Engineer: The target is a DUF4294 domain-containing protein from Myroides: MMKTLYFTLVALFFTSILVGQEVKFKNKSVFIDKQEALRYEQPFLADEITFKKLDSQEEVVYIKPAREDRGKYNEIVYYTLVFVQEKVSFETQKFNQKGMKSIFKQLVKEGVVLPDGTVNIEAMERFKVKYEDSLTKLLIR

The starting design is a 71-residue minibinder: SAEELLEEAIEIMKELQEIMSELDNILVDLEDSPDANSPRNRRIRRFLKFLLRAFKIIKRAFRRFLRRFRQ

Backbone model:
Amino acid sequence: MMKTLYFTLVALFFTSILVGQEVKFKNKSVFIDKQEALRYEQPFLADEITFKKLDSQEEVVYIKPAREDRGKYNEIVYYTLVFVQEKVSFETQKFNQKGMKSIFKQLVKEGVVLPDGTVNIEAMERFKVKYEDSLTKLLIR
Amino acid sequence: SAEELLEEAIEIMKELQEIMSELDNILVDLEDSPDANSPRNRRIRRFLKFLLRAFKIIKRAFRRFLRRFRQ
């Protein structure tokens, strides 16, 4: 049983807007605080995953691993995130030890994706600044 | 027929992909649990990661086979 101190600290920081919510993945659905909130799908044999609004099936964000020219899957090093409606994309290496579902969970926890599947643009831009790996450094030799 | 056996293999691979997705979901849950740093939790996660790597190899081989079959 968790100590009362931990529970109290969580409650003091949690209004729903301040702290990451419980996020679970089951049966192609994302559950936020035990309530079905979004769906996800991964095409047959594909490596990317797309998260969609529950009722409209509108695409919210898709996440894909870095591409290899020779089709190998054993060296997935970074991920590309695409916020479909906002037409914003960026790359990150900061989740290489985790996976695409863990990235989406972080998006929910940091308030970028809300339970109804809408995107908080200000939070998305902050997330991008925090986790993006600069393409400019790839152009500087 | 060969075509019927291929269709059965495709259905098997669809089921494998679903299993991989469920194992990945369990892995995420274990990473977020209060006992994520316990030796038991870490051992289970290591085993699931091993299974997922093995399944990815099978998935890659099947994808390569289908690519050749389409030629």

Where do they meet?

Analyst: All structures and binding effects here are computational predictions, with no experimental measurement behind them. The site includes a target loop carrying Phe44, Leu45 and Asp47, strand residues Phe25 and Tyr40, and several lysines, among them Lys24, Lys28, Lys101 and Lys105. The binder's first helix runs from Phe44 across the lysines, while its second meets Leu45 and Asp47.

Engineer: Call the best design so far the parent. The first trial changes its glutamine 17 to valine, aspartate 29 to tryptophan and arginine 60 to alanine. What happens?

Analyst: Gln17 hydrogen-bonds to the target backbone at Gln42, Pro43 and Leu45 and rests against Phe44. Asp29 pairs with target Lys24, and Arg60 has no steady partner. The variant comes out far behind in the prediction, with no reliable placement. Lost polar contacts may be responsible, but no substitution is isolated.

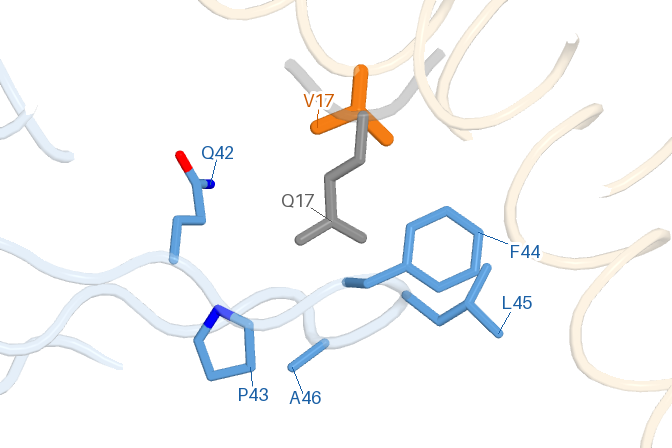
Glutamine 17 to valine near target Gln42 through Ala46, with the old side chain gray, the new one orange and target residues blue. Here and below, any dashes link polar atoms that lie close in one sampled model; the text follows the consensus of the predictions, so the two can differ.

Engineer: What about arginine 63 to tyrosine, on the second helix?

Analyst: Arg63 forms a salt bridge with target Asp47 and both packs against Leu45 and bonds to its backbone. The substitution underperforms in silico. Tyrosine keeps only the packing, and the first helix loses some Phe44 contact, which new hydrogen bonds elsewhere apparently cannot offset.

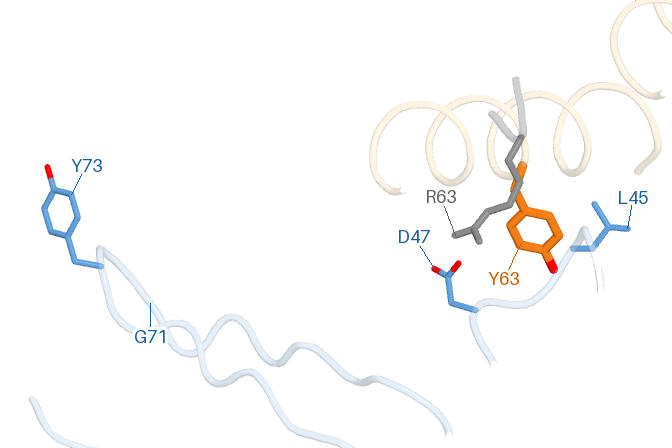
Arginine 63 to tyrosine beside target Leu45 and Asp47.

Engineer: And aspartate 24 to tyrosine?

Analyst: Asp24, on the first helix, pairs with target Lys101. This comes out far behind in the prediction and has no dependable pose. Losing the charge, adding a bulky ring, or both could explain it.

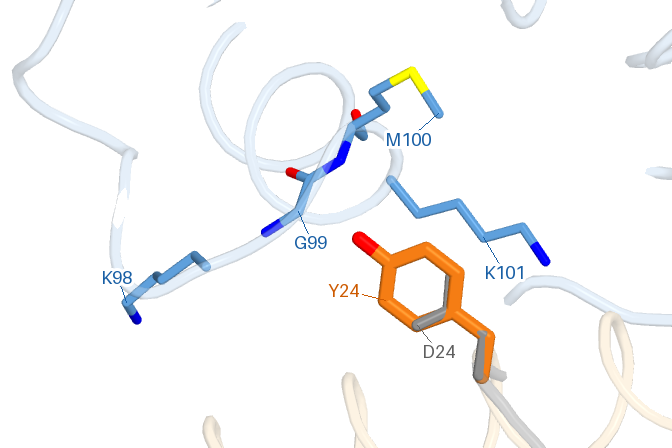
Aspartate 24 to tyrosine, overlaid on the parent's pose, near target Lys98 and Lys101.

Engineer: How do lysine 14 to methionine, aspartate 24 to lysine and aspartate 32 to tryptophan fare together?

Analyst: Lys14 lies against target Phe44, and the aspartates pair with target Lys101 and Lys105. The combination underperforms heavily in silico, leaving its placement uncertain. Removing two acids and adding a positive charge probably suits this lysine-rich surface poorly.

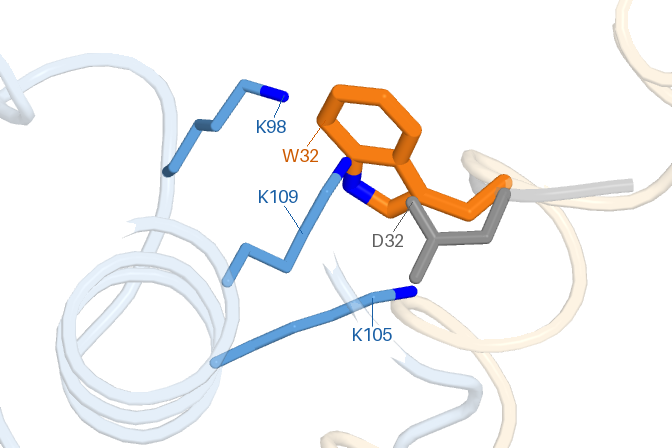
Aspartate 32 to tryptophan, overlaid on the parent's pose, near target Lys105 and Lys109.

Engineer: Take glutamine 17 to glutamate, serine 33 to alanine and arginine 63 to lysine.

Analyst: Gln17 and Arg63 both bond to the target loop's backbone, while Ser33, in the binder's own loop, has no lasting contact. The trial comes out far behind in the prediction, without a trustworthy pose. Disturbed backbone bonding is a possible cause.

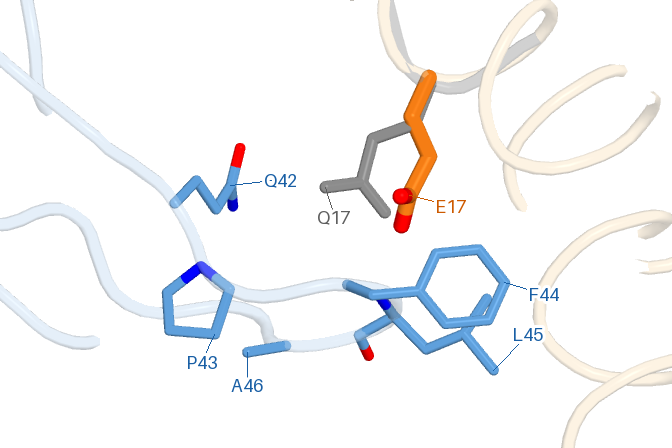
Glutamine 17 to glutamate, overlaid on the parent's pose, near target Gln42 through Ala46.

Engineer: What does glutamate 22 to threonine do?

Analyst: Glu22, on the first helix, has no steady target partner. The variant underperforms in silico. Threonine has none either, so the contacts do not explain this.

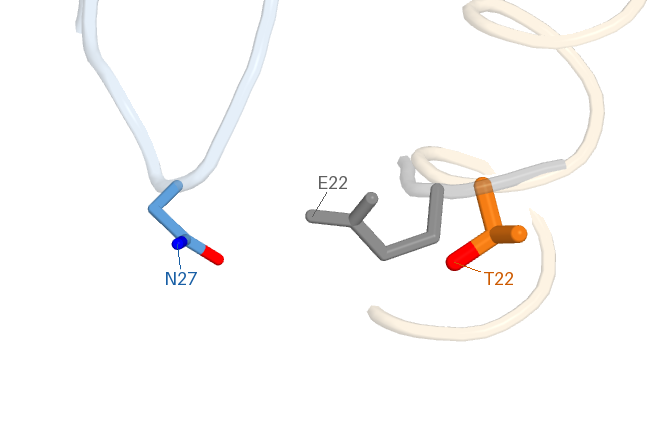
Glutamate 22 to threonine near target Asn27.

Engineer: And glutamine 17 to glutamate alone?

Analyst: Gln17 holds the target backbone around Phe44. Its replacement comes out far behind in the prediction, with no settled placement. Glutamate lacks the amide's hydrogen-bond donor, which this parent may depend on.

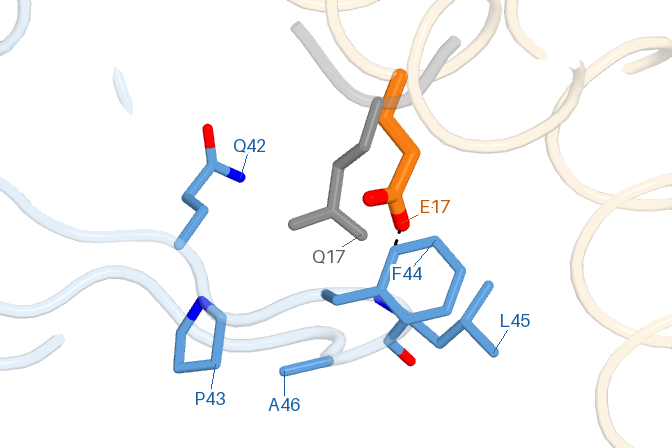
Glutamine 17 to glutamate beside target Gln42, Pro43, Phe44 and Leu45.

Engineer: How about arginine 63 to threonine?

Analyst: Arg63 reaches target Leu45 and Asp47. Threonine underperforms in silico and only grazes Leu45. As with tyrosine, the missing salt bridge and backbone bond seem to outweigh gains elsewhere.

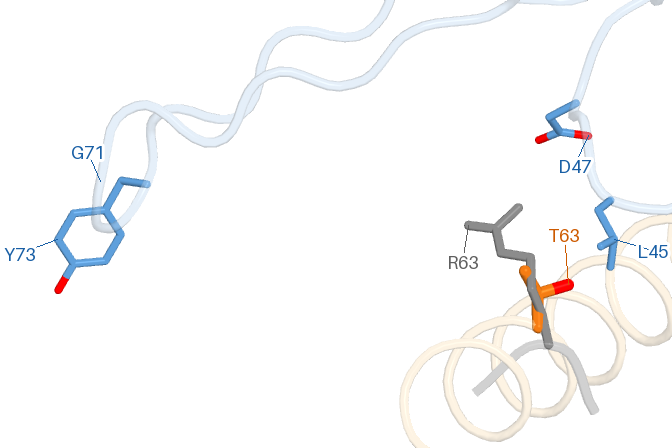
Arginine 63 to threonine beside target Leu45 and Asp47.

Engineer: Next door, phenylalanine 62 to valine?

Analyst: Phe62 sits against target Leu45. The variant underperforms by a wide margin in silico and cannot be placed reliably. Valine is probably too short to fill that space, and it also favors helices less.

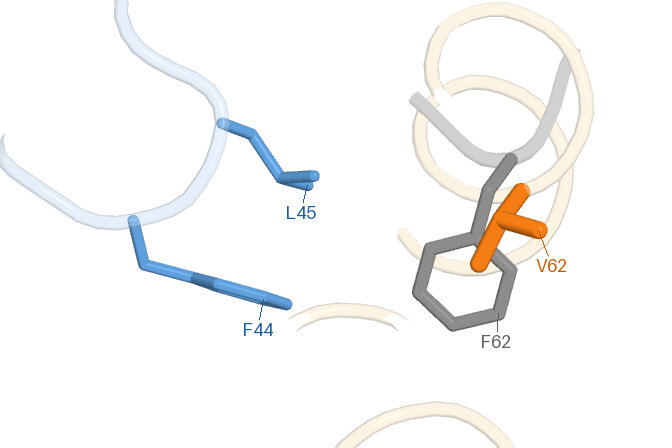
Phenylalanine 62 to valine, overlaid on the parent's pose, near target Phe44 and Leu45.

Engineer: What about methionine 13 to phenylalanine?

Analyst: Met13, on the first helix, touches target Phe44. This comes out ahead in the prediction and becomes the parent. Phe13 keeps that contact, and binder Glu22 gains a bond to the backbone of target Asn27. A rigid aromatic ring may fit against Phe44 better than flexible methionine.

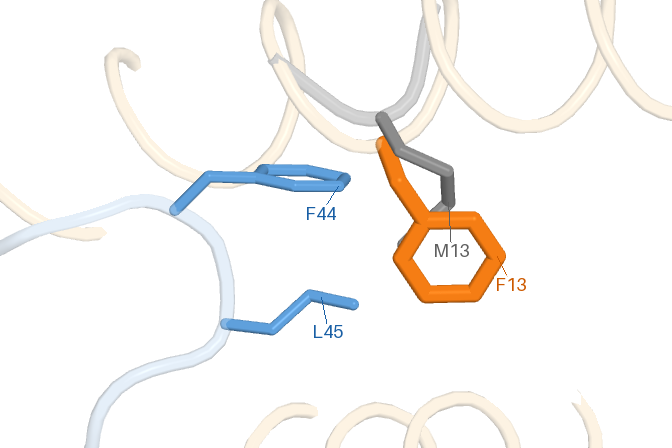
Methionine 13 to phenylalanine beside target Phe44 and Leu45.

Engineer: And glutamate 31 to leucine with lysine 49 to arginine?

Analyst: Glu31 only brushes target Lys98 and Ser102, as Lys49 does target Gln97. The pair outperforms the parent in silico, and both are carried forward. Leu31 packs against Lys98, and Arg49 bonds to the Gln97 backbone from the second helix. Either may help by firming up a marginal contact.

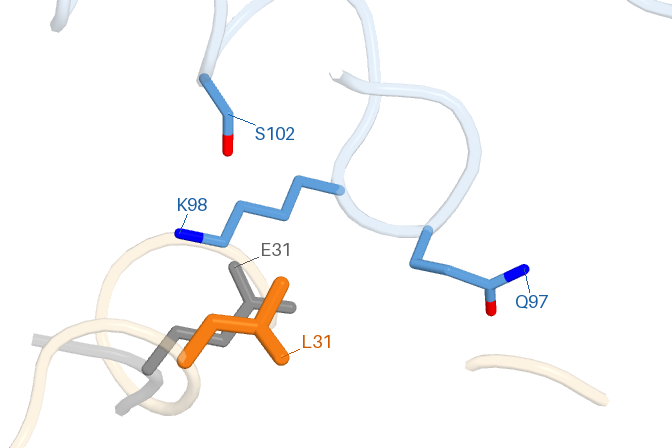
Glutamate 31 to leucine near target Gln97, Lys98 and Ser102.

Engineer: Consider phenylalanine 13 to leucine, glutamate 18 to aspartate and leucine 31 to tryptophan.

Analyst: Those residues meet target Phe44, Lys28 and Lys98, respectively. The variant comes out about level in the prediction, so the parent stays. Leu13 still touches Phe44, the shorter Asp18 loses the salt bridge, and Trp31 adds packing and a backbone bond at target Gln97. Gains and losses may cancel.

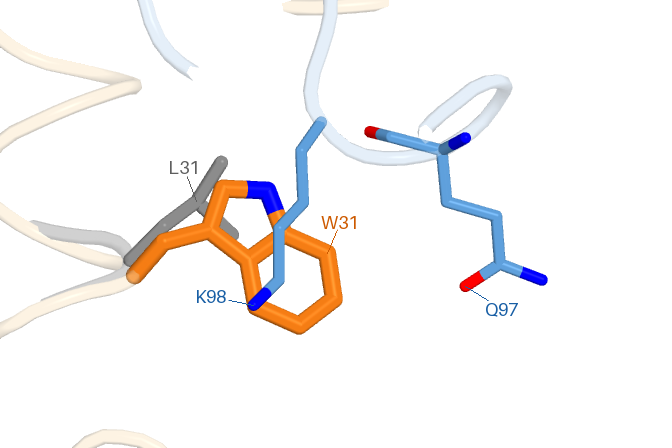
Leucine 31 to tryptophan beside target Gln97 and Lys98.

Engineer: What happens with glutamate 22 to serine?

Analyst: Glu22 now bonds to the backbone of target Asn27. Serine underperforms in silico, making no steady contact, and some packing elsewhere disappears. Threonine also trailed in a parent without that bond, so glutamate's greater helix preference may be the better explanation.

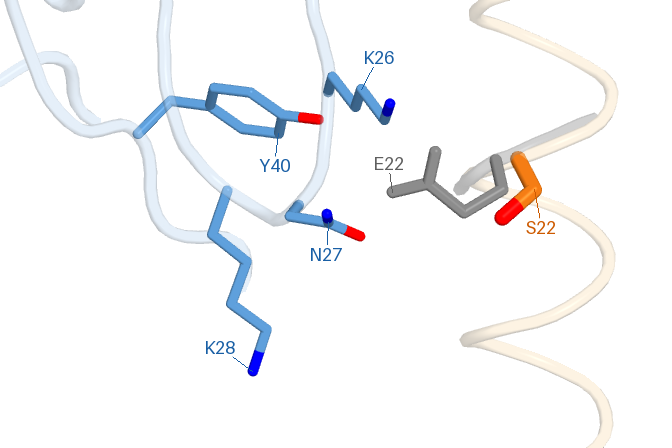
Glutamate 22 to serine near target Lys26, Asn27 and Lys28.

Engineer: How about serine 21 to aspartate, arginine 53 to serine and phenylalanine 55 to tyrosine?

Analyst: Ser21 hydrogen-bonds to target Lys101, while the other two, on the second helix, have no stable contact. The trio comes out ahead in the prediction and forms the new parent. Asp21 bridges target Lys28 and Lys101 and bonds to Tyr40, and binder Arg60 now pairs with target Asp47. An acid between two lysines is a plausible reason, though Ser53 and Tyr55, still without partners, could contribute indirectly.

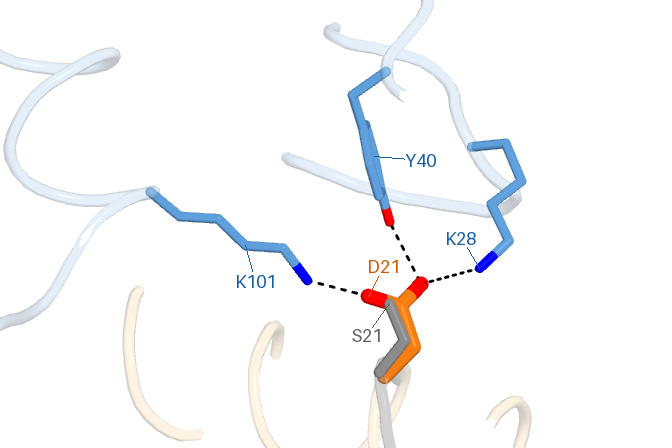
Serine 21 to aspartate among target Lys28, Tyr40 and Lys101.

Engineer: And glutamine 17 to serine with asparagine 25 to glutamate?

Analyst: Gln17 holds the target loop. Asn25 lies against target Phe25 and bonds to its backbone, Tyr40 and Lys101. In silico, the pair underperforms badly. Ser17 loses the loop, and Glu25 keeps only the Phe25 packing and Tyr40 bond. The missing backbone bonds probably matter.

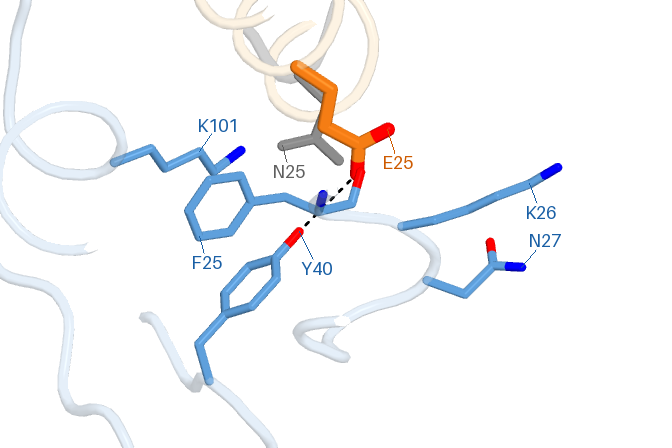
Asparagine 25 to glutamate near target Phe25, Tyr40 and Lys101.

Engineer: What does glutamine 17 to glutamate do in this parent?

Analyst: Here Gln17 bonds to the target backbone at Gln42 and Leu45 and touches Phe44. The prediction is roughly a tie, and the parent stays. Glu17 keeps the Leu45 bond and Phe44 contact, though binder Glu18 loses its bridge to target Lys28. The substitutions gathered since the start may anchor the binder enough to tolerate a once costly change.

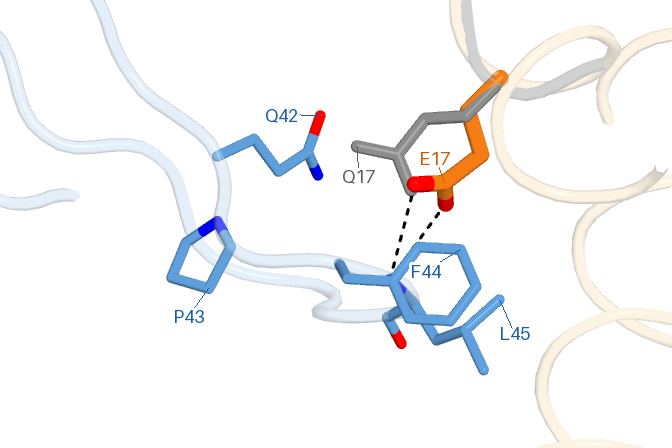
Glutamine 17 to glutamate beside target Gln42 through Leu45.

Engineer: Take aspartate 24 to glutamine, arginine 49 to tyrosine and lysine 59 to tryptophan.

Analyst: Asp24 pairs with target Lys101, Arg49 bonds to target Gln97, and Lys59 engages target Leu45, Ala46 and Asp47. The variant comes out far behind in the prediction, and the binder shifts. Gln24 still bonds to Lys101, Tyr49 has no partner, and Trp59 meets target Phe44 as binder Ile10 and Phe13 leave it. Lost salt bridges and added bulk may drive the shift.

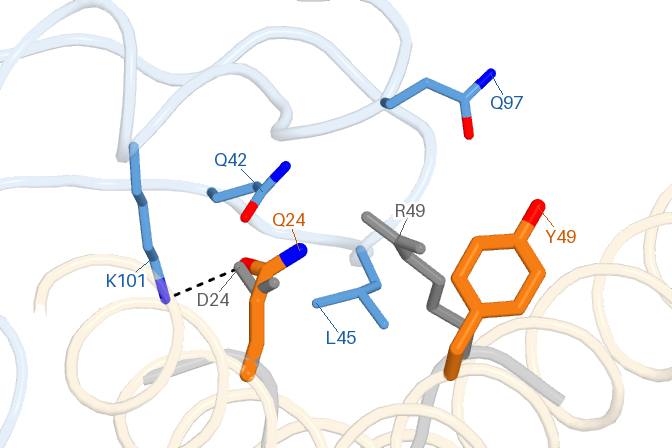
Aspartate 24 to glutamine and arginine 49 to tyrosine, with target Leu45, Gln97 and Lys101.

Engineer: What about asparagine 25 to methionine with arginine 63 to phenylalanine?

Analyst: Both original residues bond to the target backbone, at Phe25 and Leu45. This trial underperforms severely in silico, yielding no credible pose. Neither hydrophobic side chain can supply those bonds or pair with target Asp47, which likely contributes.

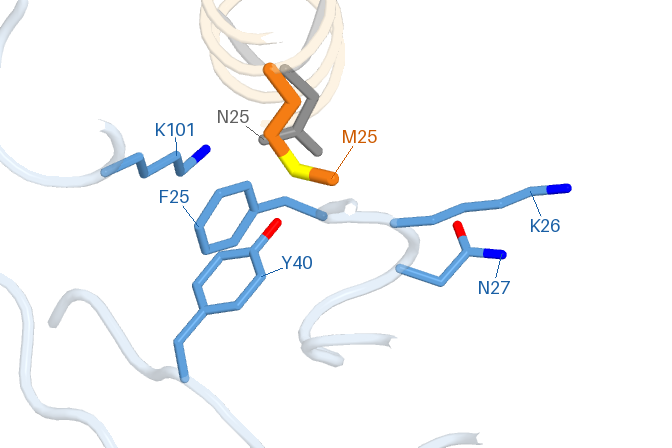
Asparagine 25 to methionine, overlaid on the parent's pose, near target Phe25, Tyr40 and Lys101.

Engineer: And phenylalanine 13 to leucine, aspartate 21 to methionine and aspartate 29 to alanine?

Analyst: Phe13 covers target Phe44 and Leu45, Asp21 bridges target Lys28 and Lys101, and Asp29 pairs with target Lys24. The set comes out far behind in the prediction. Leu13 keeps only Phe44, Met21 leans on target Tyr40 and Gln42, and Ala29 loses contact. Since Leu13 appeared in a level trial, the lost salt bridges are the likelier cause.

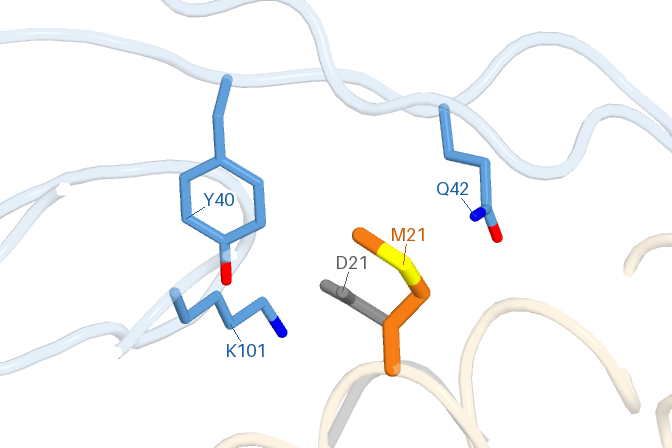
Aspartate 21 to methionine, with the parent overlaid on the new pose, near target Tyr40, Gln42 and Lys101.

Engineer: Which design is best overall?

Analyst: The current parent, which comes out far ahead of the start in the prediction: SAEELLEEAIEIFKELQEIMDELDNILVDLLDSPDANSPRNRRIRRFLRFLLSAYKIIKRAFRRFLRRFRQ

It carries methionine 13 to phenylalanine, serine 21 to aspartate, glutamate 31 to leucine, lysine 49 to arginine, arginine 53 to serine and phenylalanine 55 to tyrosine.

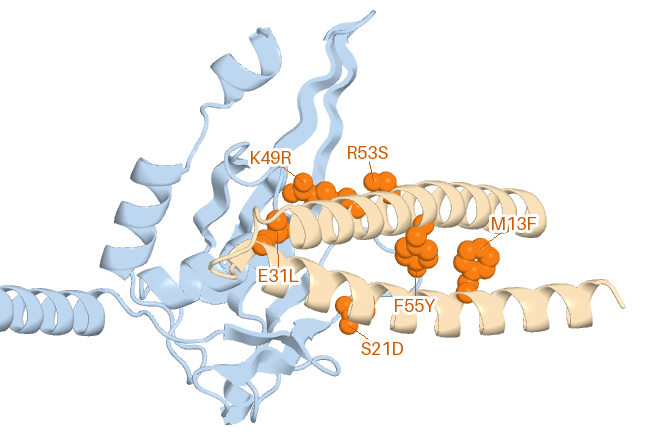
The final complex, with the target pale blue, the binder pale orange and side chains that differ from the start as orange spheres.

Engineer: So what does this target want from a binder?

Analyst: The predictions favor hydrophobic cover for target Phe44 and Leu45, from binder Ile10, Phe13 and Phe62. They favor acids at binder positions 18, 21, 24, 29 and 32 facing the target's lysines, and bases at 59, 60 and 63 facing its Asp47. Binder Gln17, Asn25, Arg49 and Arg63 supply hydrogen bonds to the target backbone. Many of these preferences rest on contacts and combined substitutions, with single substitutions supporting Phe13, Glu22, Asp24, Phe62, Arg63 and, depending on the parent, Gln17.

The predictions disfavor shrinking binder Phe62, putting serine or threonine at 22, and trading salt bridges or backbone bonds for hydrophobic bulk.